# Side-chain swaps in a minibinder against a Pseudomonadota dehydratase

Target, a dehydratase from Pseudomonadota: MSAAPAEAVVAPTDLQVGHEASFSRTIAECDVYAFAGLTGDFAPQHMDEAAMRASAFGRRIAHGAMMVGFMSRASTMVTAGLSTTNKEETLVSLGYDRVRFLAPVFMGDTITVAYRVTAVDPVKRRTRAEVRITNESGTLVAVAENILQWVRNAAPAS

Starting binder: MKTMIEELVEHLQKLKRKLAKAPPKQRELLRAMIENTIDAIEWEIENGDLGDYGLSELFSIIFN

Predicted complex (target, then binder):
Amino acid sequence: MSAAPAEAVVAPTDLQVGHEASFSRTIAECDVYAFAGLTGDFAPQHMDEAAMRASAFGRRIAHGAMMVGFMSRASTMVTAGLSTTNKEETLVSLGYDRVRFLAPVFMGDTITVAYRVTAVDPVKRRTRAEVRITNESGTLVAVAENILQWVRNAAPAS
Amino acid sequence: MKTMIEELVEHLQKLKRKLAKAPPKQRELLRAMIENTIDAIEWEIENGDLGDYGLSELFSIIFN
């Protein structure tokens, strides 16, 4: 085994603790229909306004899982300007831990997604980030921890 | 910037205030949202930073 320089062998990702990205989006009815059409999730709480008018929500609600899709966009934004796929490695989202949908999102709501890197593991080439989604009233609507890793495309010979 | 547990505690306190004034048809939903937020706080206590809170302070907030 060669004695590699410390930074070369365990070179950190380009992301650092404190790197962040954010964006806002008004959730439209077409977003909900597009998500339903893509996923097949046509559950009445997202689709049936008359039924939801009678509910404790009072209106249709967007899919909670759609919020994770917006978290994915934020992860792309925070890595903008970095290599995410090349001959040597591919950036992958390994998942989301501790996902919670803490308040409903209605059509017409403007959400803000905030993504902040909280930990970097230079040996695994892995990052962790807190992700928070709030509405225009400052209500926290969703949270998660996102895990990214740069995975080598060609494994060293065994 | 607020820590995740500080944001969750603030959310919990807002929900408790809403429940105190809520019409009957909304109360069960608000209780479910409160419990969901408490579960998220408990995860942060077990696995994360407590922010500026002490452990007994967090338990008082959760159980009161």

Every structure here, and every gain, loss or lack of change, was computed rather than measured.

## T3A/E7D

In the binder, T3 in the opening loop grazed the target's R132, while E7 on helix 1 packed against that arginine and formed a salt bridge with it. The mutant was predicted to be level with the starting design, which remained the incumbent. D7 kept the bridge without the packing, so a shorter acid apparently sufficed.

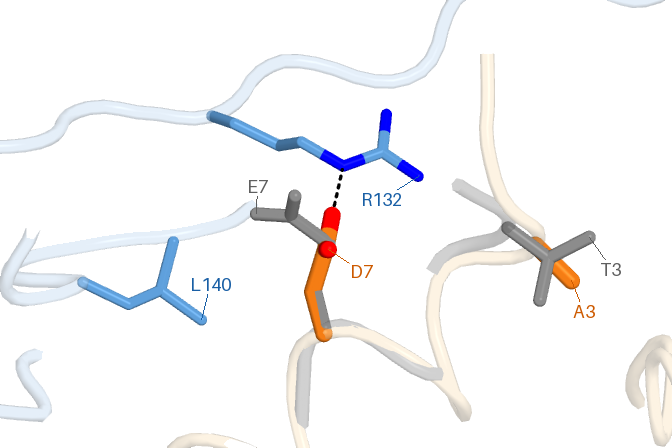
E7D and T3A near target R132 and L140, with old side chains gray, new ones orange and target residues blue. Dashes in these pictures mark polar contacts in a single prediction; the discussion ignores those that don't recur across predictions.

## E7M

This swap replaced the acid paired with the target's R132 by a flexible, nonpolar side chain. The prediction hardly moved. M7 packed against the target's R132 and L140, perhaps offsetting the missing charge pair, while binder E44 lost its bridge to target R98.

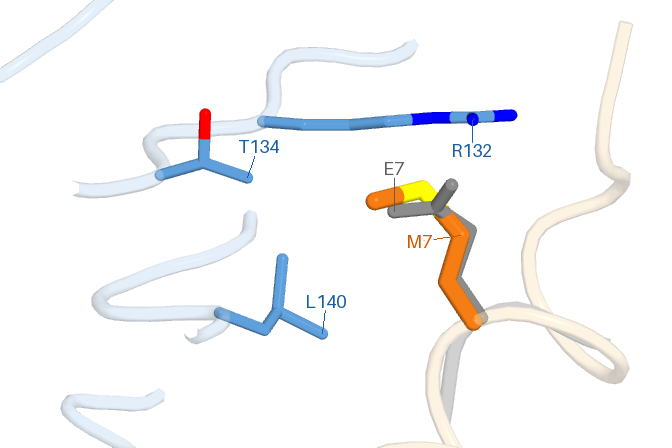
E7M with target R132, T134 and L140.

## E7L

Leucine was next in place of E7 and its bridge to the target's R132. No predicted change resulted, and the incumbent stayed. L7 simply lay against the arginine, suggesting that the salt bridge was dispensable.

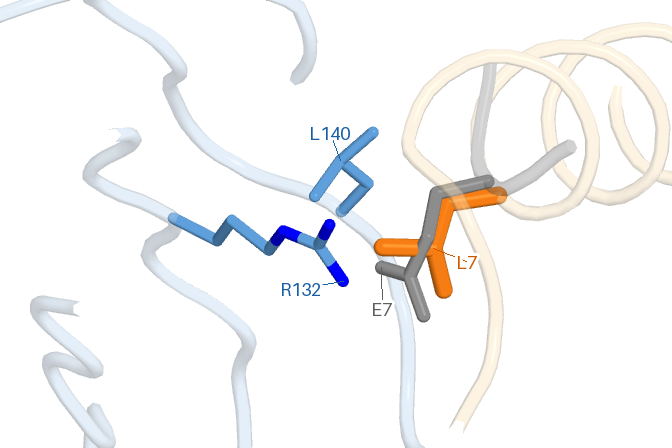
E7L beside target R132 and L140.

## L8I

L8, on helix 1, only brushed the target's L102 and L140. Isoleucine brought a predicted gain and became part of the incumbent. I8 packed against target V143, and its branching near the backbone may have suited that nonpolar patch. Binder M4 lost its packing on target R132, but on helix 2, A40 now met target R100 and N47 hydrogen-bonded to target R98.

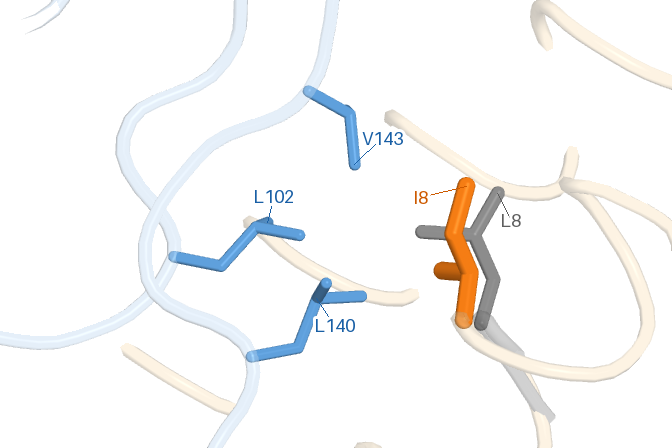
L8I among target L102, L140 and V143.

## V9F/A32L/E35T

Neither V9 on helix 1 nor A32 and E35 on helix 2 had lasting contact with the target. The mutant suffered a large predicted loss. The new residues made no steady contact either, yet binder K25 left target A56 and binder N47 left target R98. The swaps may have disturbed how the helices sat.

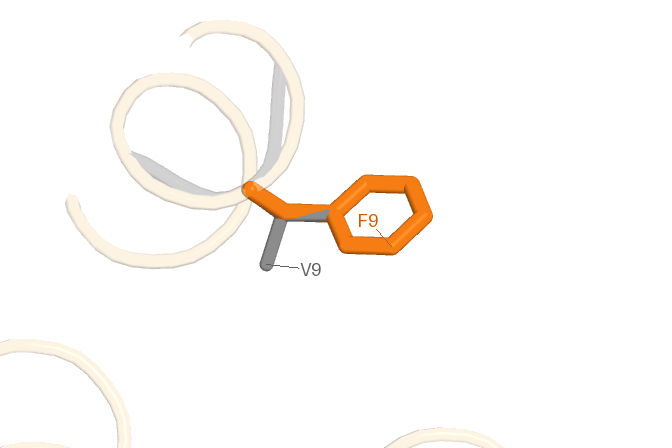
V9F, with no target residue near enough to draw.

## E7V/L29E

E7 was bridged to the target's R132, and L29 on helix 2 rested on the target's A56 and F57. A predicted loss followed. V7 and E29 still packed against the same partners, and binder D39 gained a bridge to target R100. Since other nonpolar residues had been tolerated at position 7, the likelier cost was a charge against a nonpolar patch, though L29E was not tested alone.

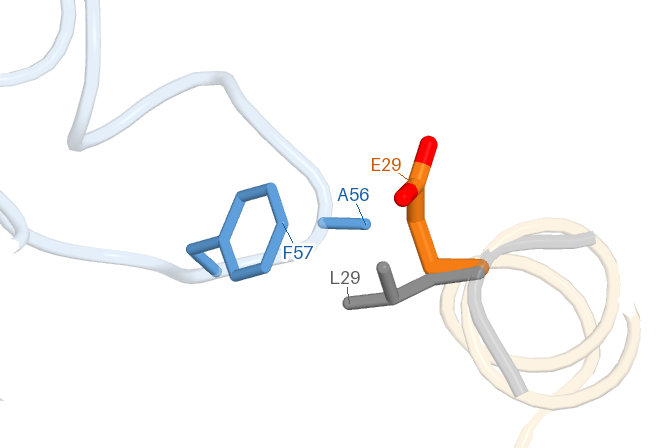
L29E against target A56 and F57.

## T37D/E44F

On helix 2, T37 lightly touched the target's L102, and E44 formed a salt bridge with its R98. Together the swaps gave a large predicted loss. F44 found no stable partner, D37 put a charge near the leucine, and binder H11 lost its hydrogen bond to that leucine's backbone. Binder I8 and A40 also lost their packing. Either swap could have been responsible.

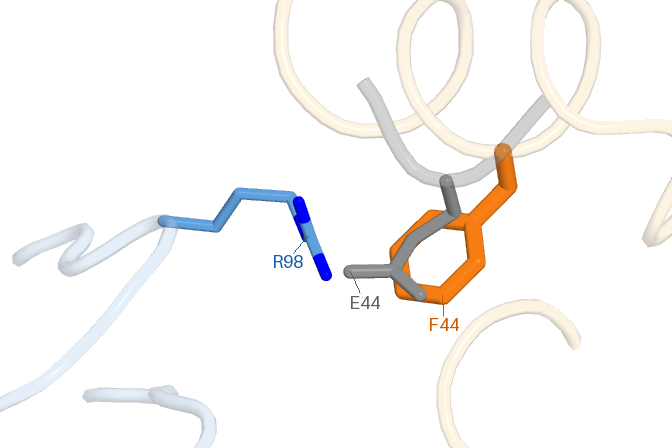
E44F near target R98.

## D39I

D39, on helix 2, barely reached the target's R100. The predicted effect was neutral, so the swap was not kept. I39 did pack against the arginine, but that contact evidently added little.

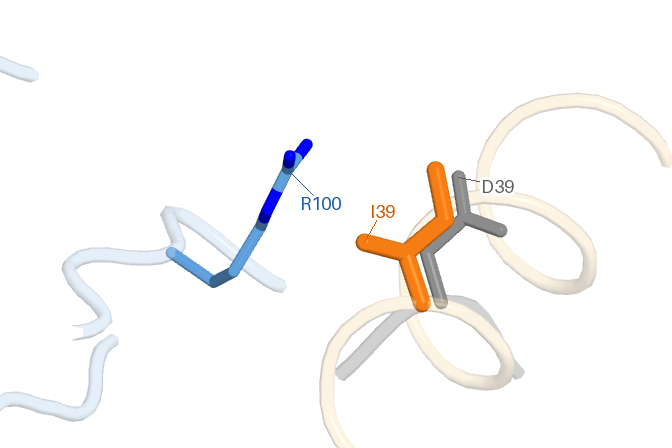
D39I beside target R100.

## M1K

The binder's first residue, M1, lay against the target's R116. Lysine produced neither a predicted gain nor a loss. K1 bridged to target E20 instead, probably an even trade at a mobile chain end.

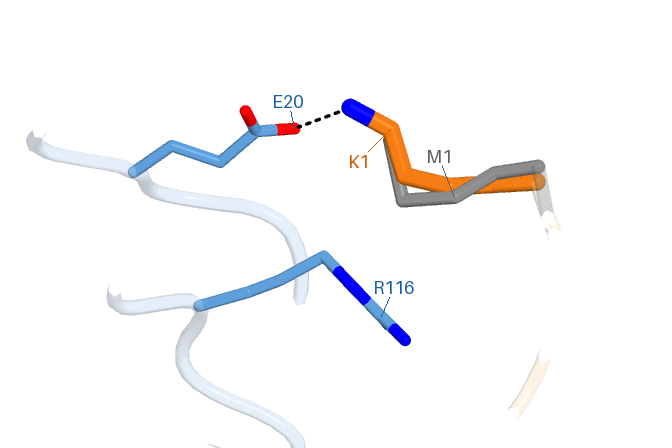
M1K with target E20 and R116.

## M4V/K25R/E44D

M4 packed against the target's E130 and V143, K25 hydrogen-bonded to its A54 backbone and rested on A56, and E44 paired with its R98. The result was a large predicted loss.

V4 and D44 kept their partners, and R25 traded the packing for a further hydrogen bond, to the target's S55 backbone. Binder N47 lost its hydrogen bond to target R98, while binder D49 gained a bridge there. Shorter side chains at positions 4 and 44 may have fitted less snugly, but the contacts do not explain so steep a drop.

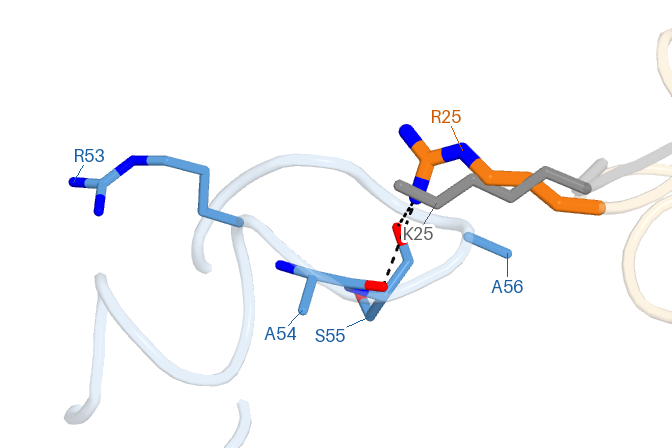
K25R near target R53, A54, S55 and A56.

## W43L

The bulky W43 on helix 2 lay across the target's R98 and R100. This mutant earned a predicted gain and took over as the incumbent. L43 packed against the same arginines, so the smaller side chain may have fitted their aliphatic stems more comfortably.

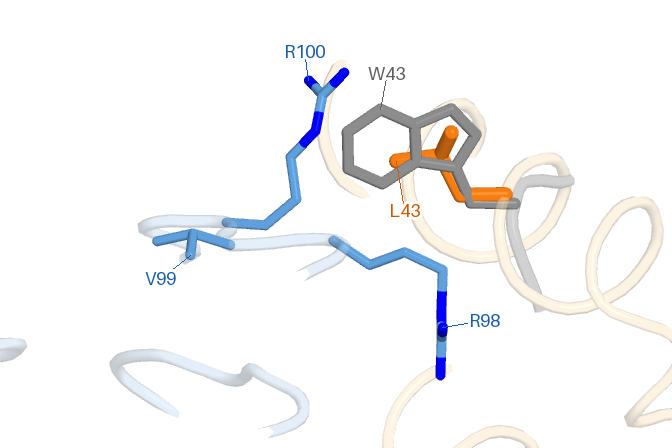
W43L with target R98, V99 and R100.

## D39E

Here D39, just skimming the target's R100, was lengthened by one carbon. The mutant tied with the incumbent in the prediction and was set aside. E39 formed a salt bridge with the arginine, but such pairs often give up in hydration much of what they gain in attraction.

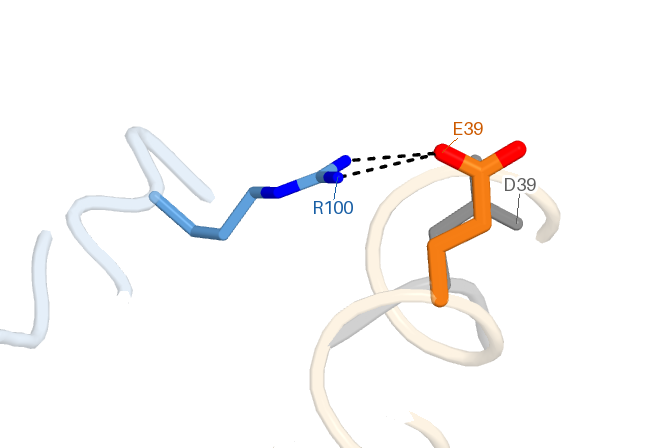
D39E beside target R100.

## M4I/Q26K/I41L

M4 sat on the target's E130 and V143, Q26 grazed its A56, and I41 had no steady target contact. These swaps led to a predicted loss. I4 added packing on target R132, while K26 and L41 made nothing new. Binder I8 slipped off target V143 and binder K25 off target A56, which may have outweighed the addition.

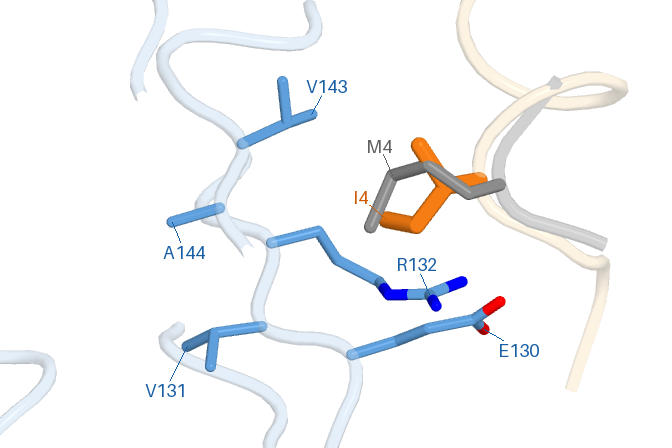
M4I with target E130, V131, R132, V143 and A144.

## L43E

L43 was packed against the target's R98 and R100. An acid in its place left the prediction essentially unchanged, and leucine stayed. E43 still lay on R98 and formed a salt bridge with R100, apparently compensating for the lost nonpolar contact.

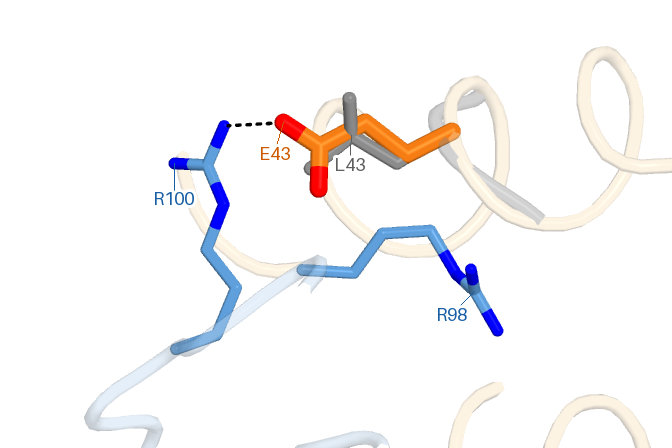
L43E with target R98 and R100.

## Q26N/T37V/L43I

Q26 and T37 made glancing contact with the target's A56 and L102 respectively, and L43 rested on its R98 and R100. A large predicted loss ruled this mutant out. I43 kept both arginines and V37 packed against the leucine, but N26 lost touch with the target and binder K25 left A56. The contacts give no clear cause; the new β-branched residues may have strained helix 2.

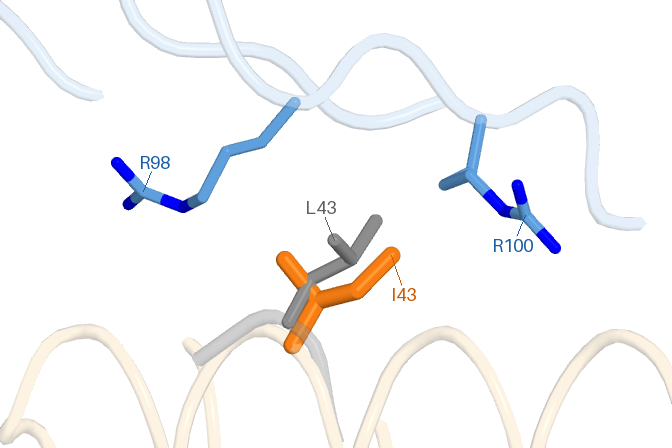
L43I with target R98 and R100.

## E7S/D39E

E7 was still bridged to the target's R132, and D39 hardly touched its R100. The pair delivered a predicted gain and was carried forward. S7 hydrogen-bonded to R132, and E39 bridged to R100. Target R132 also gained a backbone hydrogen bond with binder T3 and packing from binder M4.

Because D39E alone had been neutral on the same incumbent, the gain seemed to need serine, by itself or together with E39. Its small size may have let the start of the binder settle around the arginine.

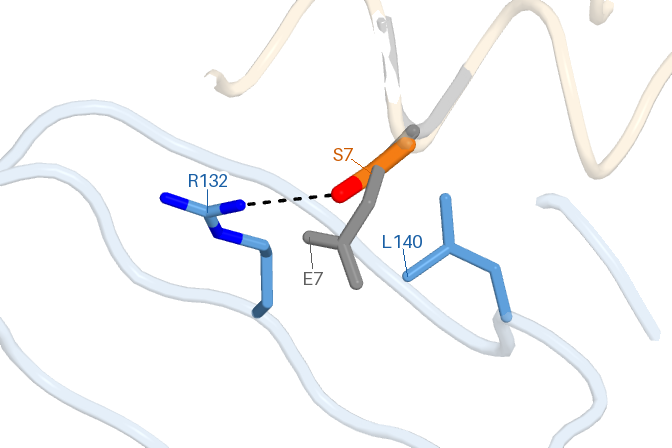
E7S near target R132 and L140.

## I8V/T37N/E44I

I8 packed against the target's V143, T37 brushed its L102, and E44 both lay on and bridged to its R98. The prediction showed a large loss. V8 shifted to target L140, N37 stayed marginal, and I44 lost steady contact. Binder M33, L43 and N47 also lost contacts with target P104, R100 and R98 respectively. Helix 2 appeared to have loosened, though no single swap could be blamed.

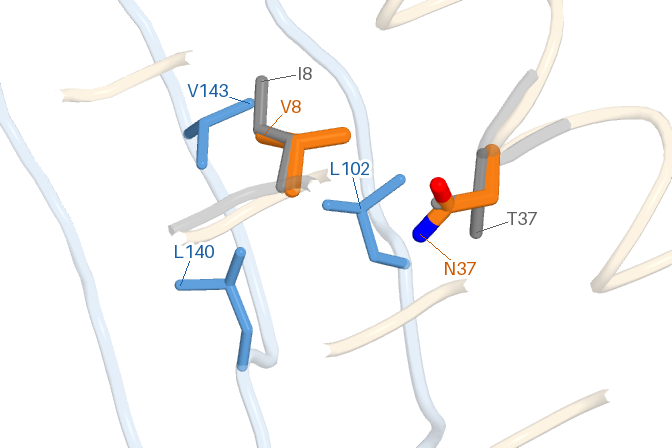
I8V and T37N with target L102, L140 and V143.

## Q26K/N47A/D49N

Q26 skimmed the target's A56, N47 packed against and hydrogen-bonded to its R98, and D49, in the loop after helix 2, sat near the like-charged target E130. This mutant scored a predicted gain and became the incumbent.

K26 remained peripheral, A47 kept the packing without the hydrogen bond, and N49 lightly touched R98. Relief of charge repulsion may have helped, as may alanine's preference for helices. Neither was isolated, and that repulsion had also vanished in mutants that fared badly.

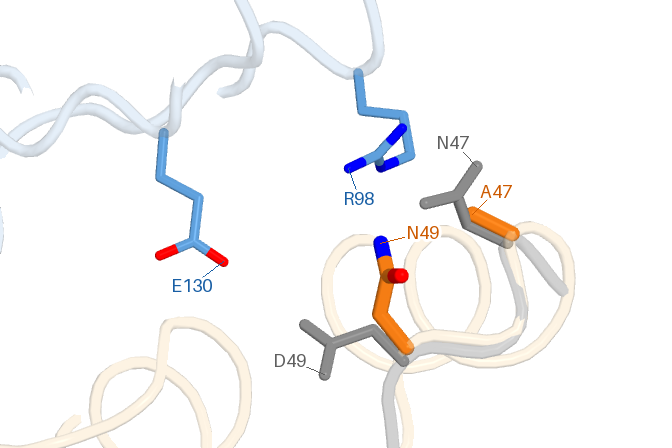
N47A and D49N with target R98 and E130.

## The resulting design

The best design carried E7S, L8I, Q26K, D39E, W43L, N47A and D49N. It showed a large predicted gain over the start, with a confidently modelled interface.

Final binder: MKTMIESIVEHLQKLKRKLAKAPPKKRELLRAMIENTIEAIELEIEAGNLGDYGLSELFSIIFN

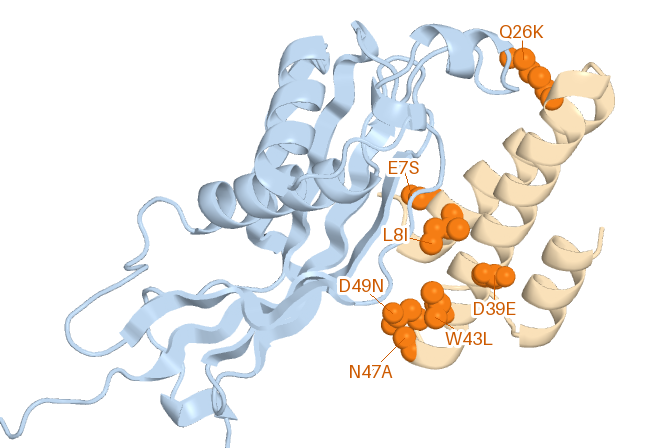
The final complex, with the target pale blue, the binder pale orange and side chains that differ from the start as orange spheres.

## What this target wants from a binder

Around helix 1, the predictions favored a small polar residue at position 7, letting binder K2, T3, M4 and S7 gather around target R132. They favored isoleucine at position 8 against target V143, and the best design retained H11 bonded to the target's L102 backbone.

Along helix 2, the favored design kept K25 at the target's A54 backbone and nonpolar L29 and M33 on the target's A56, F57, A103 and P104. Binder N36 hydrogen-bonded to target R100 and the F101 backbone. Target R98 and R100 were met by a mix of compact nonpolar residues (A40, L43, A47) and glutamates (E39, E44), with leucine preferred to tryptophan at position 43 and a neutral residue at 49.

The predictions argued for caution with a charge at position 29 and with replacing M4, T37 or E44, although those swaps only ever came in combinations. A new salt bridge alone brought no predicted gain, and even swaps away from the interface could be costly.